Antibody mutations at the surface of a Bacteroidota Fe-S oxidoreductase

An arginine on one of the target's helices stands out in this site, where the starting antibody surrounds it with aspartate, tyrosine and loop backbone. The target is an Fe-S oxidoreductase from Bacteroidota, possibly a single domain of it. All structures and outcomes are computed, and none comes from an assay.

Target: MNLKELTDYGKAEKEFYLKWIKKAKKTNNRTLDEQFHKSHNEAFRKIDCLVCANCCKTTSPIFRDVDIKRLSKRVRLTESKFIDAYLKIDEDQDYVLQSSPCTFLGADNYCSVYEDRPLACREYPHTDRKNMYQILDLTRKNMEVCPAVSFIVKEISKKI

Starting Fv: VH: QVQLVQSGSELKKPGASVKVSCKASGYTFTSSFTNWVRQAPGQGLEWMGWILVYTGKPTYAQGFTGRFVFSLDTSVSTAYLQISSLKAEDTAVYYCARSVRGPGGGGGGDGGMSVWGQGTTVTVSS VL: DIQMTQSPSTLSASVGDRVTITCRASQSIDRYVAWYQQKPGKAPKLLIYKAYNLESGVPSRFSGSGSGTEFTLTISSLQPDDFATYYCQQLDRRPLTFGQGTKLEIK

Predicted structure:
Amino acid sequence: MNLKELTDYGKAEKEFYLKWIKKAKKTNNRTLDEQFHKSHNEAFRKIDCLVCANCCKTTSPIFRDVDIKRLSKRVRLTESKFIDAYLKIDEDQDYVLQSSPCTFLGADNYCSVYEDRPLACREYPHTDRKNMYQILDLTRKNMEVCPAVSFIVKEISKKI
Amino acid sequence: QVQLVQSGSELKKPGASVKVSCKASGYTFTSSFTNWVRQAPGQGLEWMGWILVYTGKPTYAQGFTGRFVFSLDTSVSTAYLQISSLKAEDTAVYYCARSVRGPGGGGGGDGGMSVWGQGTTVTVSS
Amino acid sequence: DIQMTQSPSTLSASVGDRVTITCRASQSIDRYVAWYQQKPGKAPKLLIYKAYNLESGVPSRFSGSGSGTEFTLTISSLQPDDFATYYCQQLDRRPLTFGQGTKLEIK
Repeated sequence: MNLKELTDYGKAEKEFYLKWIKKAKKTNNRTLDEQFHKSHNEAFRKIDCLVCANCCKTTSPIFRDVDIKRLSKRVRLTESKFIDAYLKIDEDQDYVLQSSPCTFLGADNYCSVYEDRPLACREYPHTDRKNMYQILDLTRKNMEVCPAVSFIVKEISKKI
Repeated sequence: QVQLVQSGSELKKPGASVKVSCKASGYTFTSSFTNWVRQAPGQGLEWMGWILVYTGKPTYAQGFTGRFVFSLDTSVSTAYLQISSLKAEDTAVYYCARSVRGPGGGGGGDGGMSVWGQGTTVTVSS
Repeated sequence: DIQMTQSPSTLSASVGDRVTITCRASQSIDRYVAWYQQKPGKAPKLLIYKAYNLESGVPSRFSGSGSGTEFTLTISSLQPDDFATYYCQQLDRRPLTFGQGTKLEIK
């Protein structure tokens, strides 16, 4: 499957994976993590985030207070001016980008503030962390945005 | 198979130049970083910098901002390291290595250098 | 620049031993550390990425742990093929610095 086919699959198969999540939550925590880490490694050997960048083009990370402090210093603004220039509060009371694509995404699909990026971006798409059972609902949603997540979950679903 | 194949060993005199090639196969060359790593005799590994193949934009570590030039020829999936005004201290094995770095850096980025060339020994002696 | 300090510099061990190598970063790098094995005359080989993720094809006796500033590579039961030099590398912030290396030798 190409990148678009993978995200289209993630959207089309939503109901299947909502049911699959219930089954996956009953799987031994360490076994689930091991399956995710294996498939994560395979996925990112095949899928190039610099070519894709769909997450940066279409979604926003949550900006925590520590991210705002770090990034405002990076771009030489006060925290208040940084918030006014780049962020808004969403329906969940979280700071997010005012719009997409991400303001910091360069024409080369490289993040212009990469080394100071929000904590949420550091671990995206969160498929190689410990305790994957805690974020399966988020992971299913990410199948619609990230081709790698769609590939990963599809491969795991053949085994669990 | 993903491979990086480097050009052969070079024996040079001080003041000369050398151009090391690193030919990629088995993956999308234009969508990765080519890292350059130096290892002087009996010494550890030293990151020299990288070049983003997609844009051709190099980044150099501080000690490598002068005589060292990274370049690309995407038509033959090859990265190059050129060292001018060679000094005896440039005697080392030079490795190319592939890494990926995503926009967010979580998924395919920051996973380390998973594919390495075999190394090219550059010897600079009078 | 972030300095990566490995310890020990040289480690003598026997086949079957449990071996631990440590790497300390001069500032927090979260979990963005990789571990490499290098044999004489050969290119380095990636073992562990992001502190604890095992690279494909690497034996399960290798494991990694740590976050922040302190990281470990563990070999649970040393095999003859494991005698080599090991390097850590931080990937949080350019320049992507290596540790000075740990040589693992036959006792």

The arginine is target R122. Binder residues are marked HC (heavy chain) or LC (light chain), and unmarked residues belong to the target. Numbering runs sequentially along each chain. Each candidate is compared with the parent, the best design so far.

1. Once HC G102L and LC L54P are introduced, the predicted interaction weakens sharply. In CDR-H3, the glycine only grazes target C49, L50 and Y114, whereas leucine packs against F44 and C49, and its backbone hydrogen-bonds to Y114. LC 54, in CDR-L2, skims N41 either way. These contacts do not explain the loss, though either mutation could restrict its loop's shape. Neither is kept.

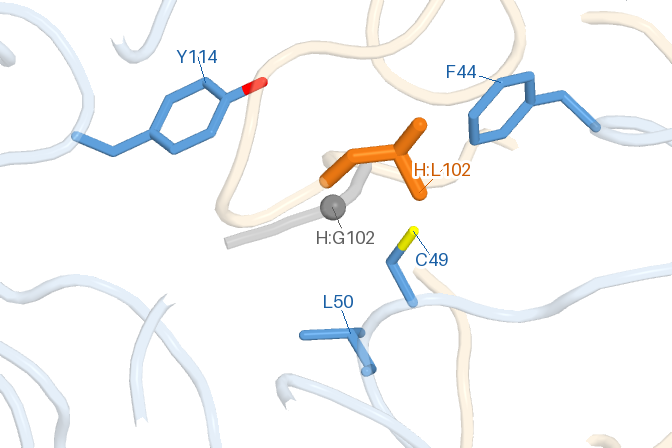
HC G102L near target F44, C49, L50 and Y114, with the old side chain gray, the new one orange and target residues blue. Throughout, dashed lines are the polar contacts of just the one model drawn; the discussion ignores those that don't recur across predictions.

2. For this binder, LC N53D is predicted to hinder binding severely. The CDR-L2 asparagine lies loosely beside target H37 and D128. Aspartate gains a hydrogen bond to H37, but its charge may be unwelcome near D128. Heavy-chain contacts also rearrange, with those to D48, D108 and Y110 giving way to others at R45, L50 and V51. The parent stays.

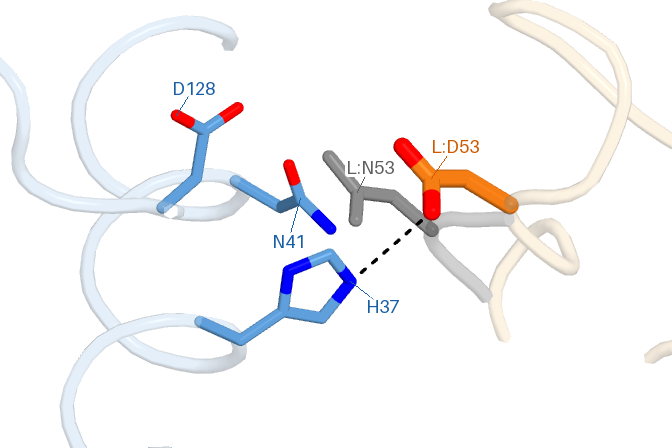
LC N53D with target H37, N41 and D128.

3. Following HC F33Y and HC G107Y, predicted binding is greatly reduced. In the parent, HC F33 of CDR-H1 rests on target Y110, and the backbone of HC G107 in CDR-H3 hydrogen-bonds to H40 and Y124. The candidate cannot be placed reliably on the target. A ring may not fit where glycine approaches so closely, but the added hydroxyl at HC 33 could also contribute. Both are dropped.

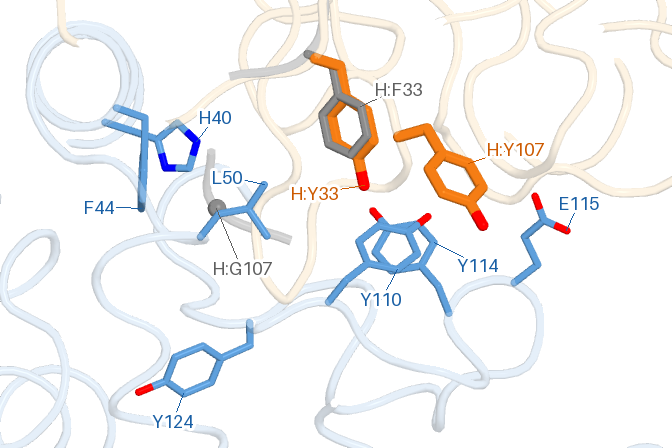
HC G107Y and HC F33Y, laid onto the parent's pose, with target H40, Y110, Y114 and Y124.

4. With HC Y54R and HC P103V in place, the candidate is predicted to outbind the parent. In CDR-H2, arginine preserves tyrosine's packing on target D108 and adds a hydrogen bond to its backbone, bringing positive charge to an acidic spot. In CDR-H3, valine retains proline's contacts with C49, A53 and C56 and also reaches L50 and N109. Either could account for the gain, and both are carried forward.

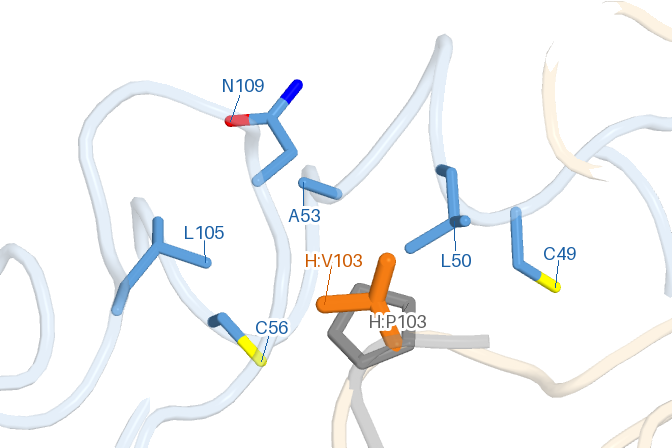
HC P103V with target C49, L50, A53, C56 and N109.

5. Checked in silico, HC R101Y with HC S114D looks like an upgrade. At HC 101 in CDR-H3, arginine packs on target Y114 and pairs with E115. Tyrosine gives up that salt bridge but lies against L50, Y110 and Y114 and hydrogen-bonds to the C111 backbone, a plausible fit for a largely hydrophobic patch. HC 114 makes no stable contact before or after. The pose also shifts, further complicating attribution. This candidate becomes the parent.

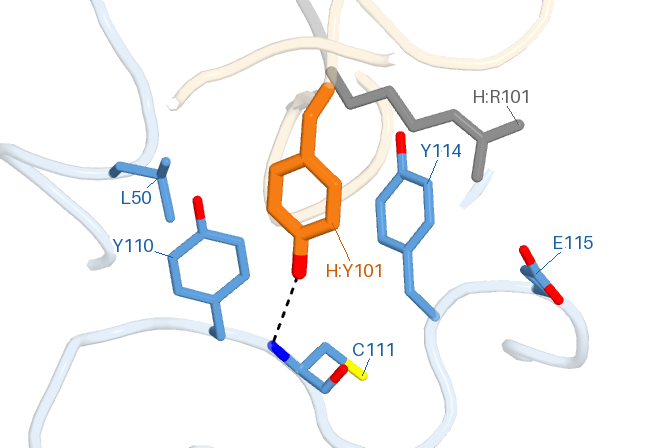
HC R101Y with target L50, Y110, C111, Y114 and E115.

6. Predicted binding after HC F29S and HC V103P is about unchanged. HC 29, in CDR-H1, goes from no lasting contact to brushing target I47 and D48. Proline covers C49 and C56 as valine does, suggesting that either compact nonpolar residue serves. New CDR-H1 contacts with D48 may offset the lost salt bridge from HC R54 to D108. The parent is retained.

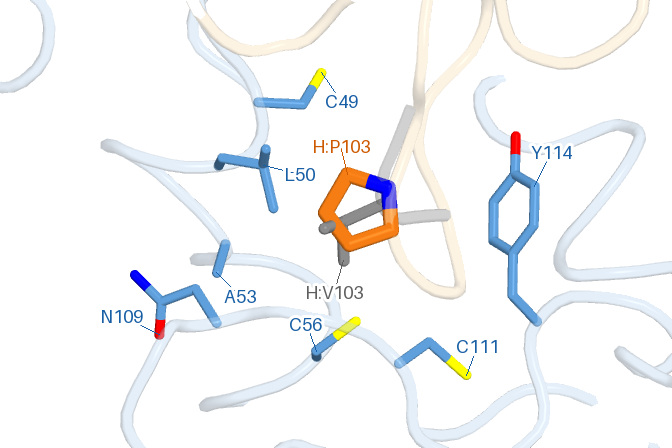
HC V103P with target C49, L50, A53 and C56.

7. Once HC L52R and LC R31S are introduced, the modelled interaction becomes much weaker. The parent's HC L52, in CDR-H2, packs on target Y110, while LC R31, in CDR-L1, forms salt bridges with E123 and D128. No dependable pose emerges for the candidate. Adding charge at a hydrophobic contact and removing it from an acidic patch are both plausible causes. Neither mutation is kept.

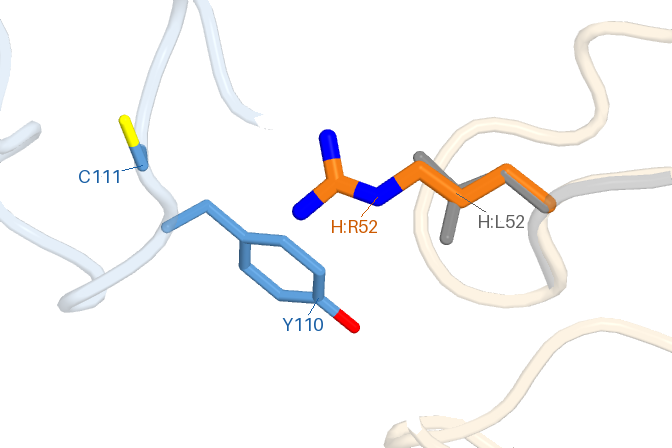
HC L52R, laid onto the parent's pose, with target Y110 and C111.

8. For this binder, HC V100L is predicted to help binding. Valine in CDR-H3 just reaches target Y114, and the longer leucine also lightly touches F44 and R45. Elsewhere, HC D114 gains a salt bridge to R45 and LC K50 a hydrogen bond to the R122 backbone, while a few other contacts lapse. The benefit may therefore come from repositioning neighbors more than from direct packing. The mutation is carried forward.

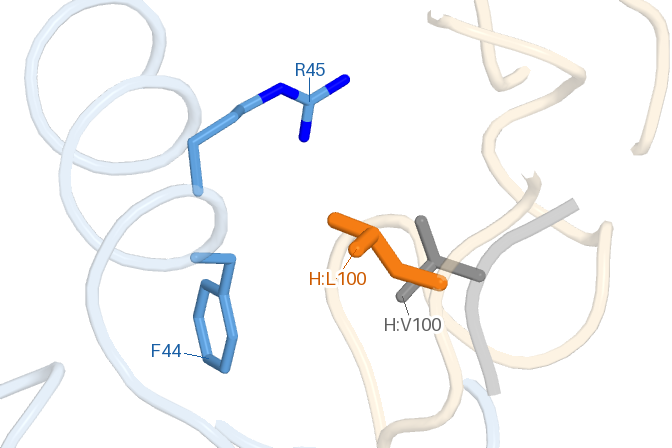
HC V100L with target F44 and R45.

9. Following HC Y101D and LC S56A, computed binding falls steeply. Aspartate still touches target L50 but loses tyrosine's packing on Y110 and Y114 and its bond to C111. A short, charged side chain seems poorly suited to this patch. In CDR-L2, the backbone hydrogen bond from LC 56 to N41 also fades to a slight touch. The parent stays.

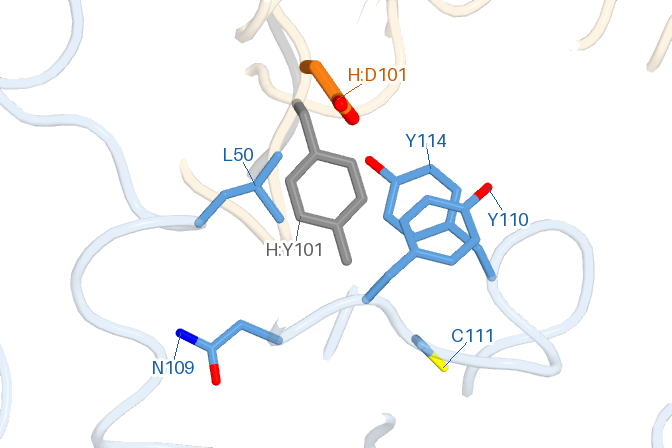
HC Y101D with target L50, Y110, C111 and Y114.

10. With HC T30S and LC L91A in place, the candidate appears to match the parent in predicted binding. HC 30, in CDR-H1, makes only marginal contact with target L50 in either form. LC 91, in CDR-L3, hydrogen-bonds to R122 through its backbone, which alanine preserves. The trimmed atoms seem to contribute little, and neither mutation is adopted.

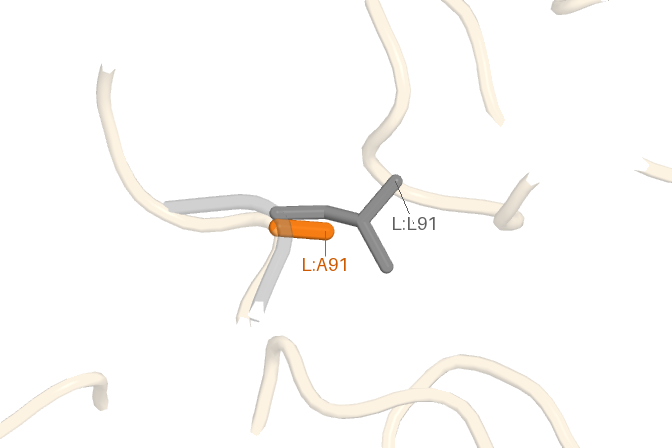
LC L91A, with no target residue near enough to be drawn.

11. Evaluated computationally, HC Y101R with LC N53L looks like a major downgrade. Arginine still lies on target Y110 and Y114 but lacks tyrosine's contacts with L50 and C111. LC N53, which in this parent hydrogen-bonds to H37 and the D128 backbone, becomes a leucine that can only pack against them. Both losses agree with earlier candidates, though their shares are unresolved. Both mutations are dropped.

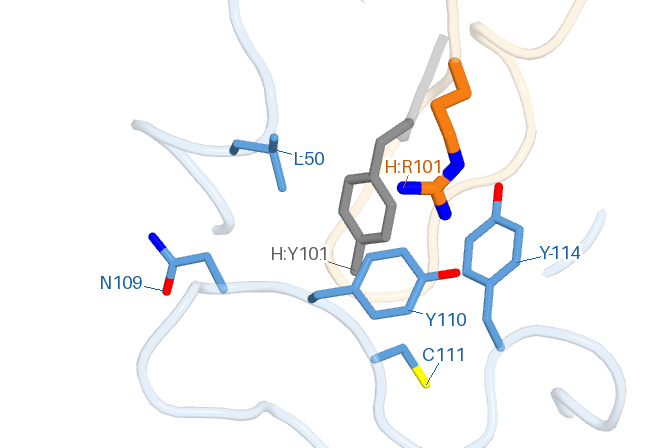
HC Y101R with target L50, Y110, C111 and Y114.

12. Predicted binding after HC S31V and LC D92Q is reduced. In CDR-H1, valine replaces serine's hydrogen bond to target D48 with packing on D48 and L50. In CDR-L3, glutamine hydrogen-bonds to R122 where aspartate forms a salt bridge. Each keeps contact but gives up a chemical match to a charged partner, which may explain the decline. The parent is retained.

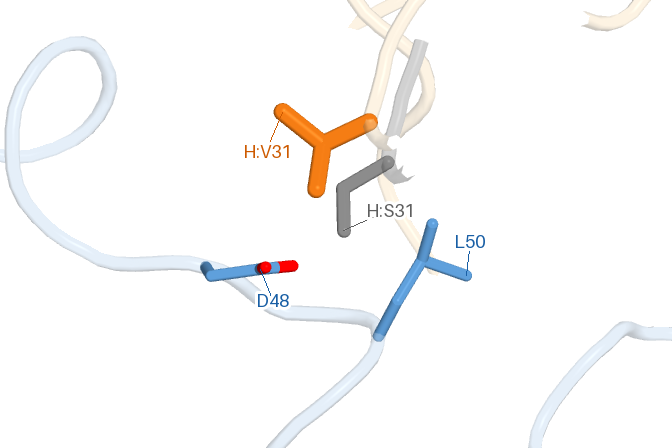
HC S31V with target D48 and L50.

13. Once HC S31D and HC D110Y are introduced, the predicted interaction weakens substantially. HC 31 now sets a negative charge beside target D48 in place of a hydrogen bond. In CDR-H3, HC 110 trades salt bridges with R117 and R122 for packing on Y114 and E115 and a hydrogen bond to E115. The pose shifts, and LC R31 loses its pairing with E123. Both mutations appear to worsen charge matching, and neither is kept.

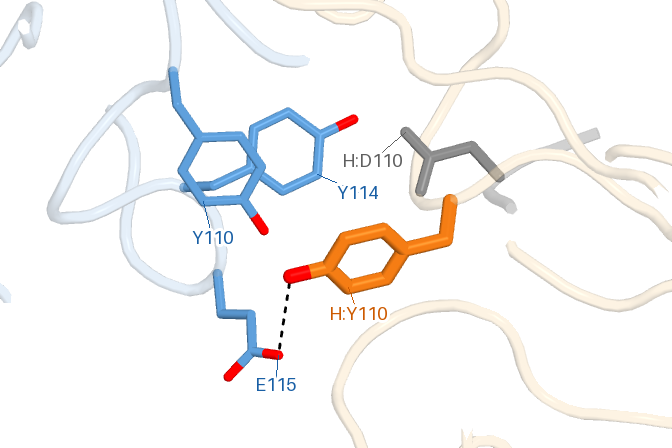
HC D110Y, with the parent laid onto the new pose, near target Y110, Y114 and E115.

14. For this binder, LC S56A alone is predicted to be binding-neutral. The backbone hydrogen bond to target N41 is again lost and appears dispensable. This points to HC Y101D as the main cause of the loss in candidate 9. The parent stays.

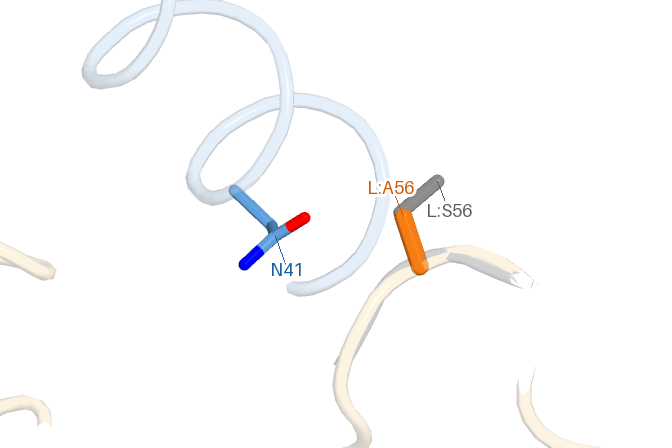
LC S56A with target N41.

15. Following LC R31N, predicted binding is strongly reduced. Arginine pairs with target E123 and D128 and hydrogen-bonds to the D128 backbone, whereas the shorter, neutral asparagine holds no persistent contact. Nearby, LC Y32 and LC K50 lose hydrogen bonds to E123 and R122. The arginine thus appears to anchor this region, and its removal may also explain candidate 7. The parent is retained.

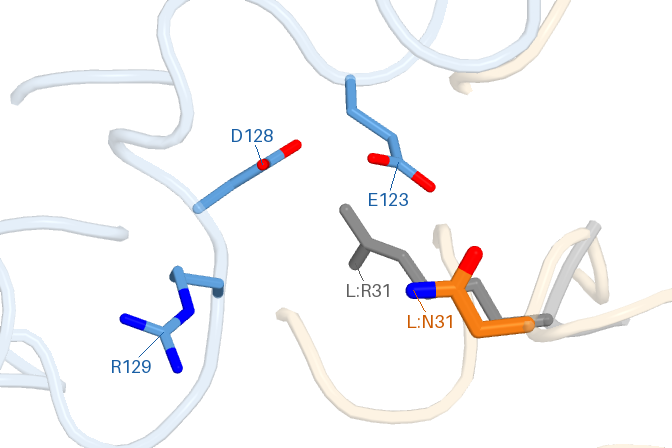
LC R31N with target E123, D128 and R129.

The best design overall is candidate 8, carrying HC Y54R, V100L, R101Y, P103V and S114D with the original light chain. Its interface is modelled with confidence, and it is predicted to bind far better than the starting design.

Final Fv: VH: QVQLVQSGSELKKPGASVKVSCKASGYTFTSSFTNWVRQAPGQGLEWMGWILVRTGKPTYAQGFTGRFVFSLDTSVSTAYLQISSLKAEDTAVYYCARSLYGVGGGGGGDGGMDVWGQGTTVTVSS VL: DIQMTQSPSTLSASVGDRVTITCRASQSIDRYVAWYQQKPGKAPKLLIYKAYNLESGVPSRFSGSGSGTEFTLTISSLQPDDFATYYCQQLDRRPLTFGQGTKLEIK

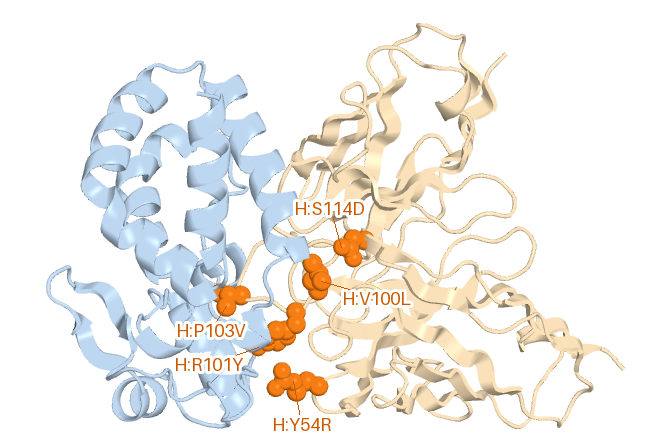
The final complex, with the target pale blue, the binder pale orange and side chains that differ from the start as orange spheres.

For this target, the predictions favor matched charges around an aromatic contact. The best-supported positions are LC 31, where a long, positive arginine reaches target E123 and D128, and HC 101, where tyrosine covers L50, Y110 and Y114. They also favor neutral hydrogen-bonding asparagine at LC 53 and, modestly enlarging valine, leucine at HC 100.

Evidence from paired mutations is less certain. It supports aspartates at HC 110 and LC 92 facing the R117 and R122 patch, serine at HC 31 for D48, arginine at HC 54 near D108, and leucine at HC 52 against Y110. HC D114 pairs with R45 in the final model. Valine or proline suits HC 103, while HC 30, LC 56 and LC 91 tolerate smaller side chains.

The predictions argue against shortening and neutralizing LC R31, putting charge at HC 101, placing acids beside target D48 or D128 and, more tentatively, replacing HC G102 or HC G107 with bulky residues.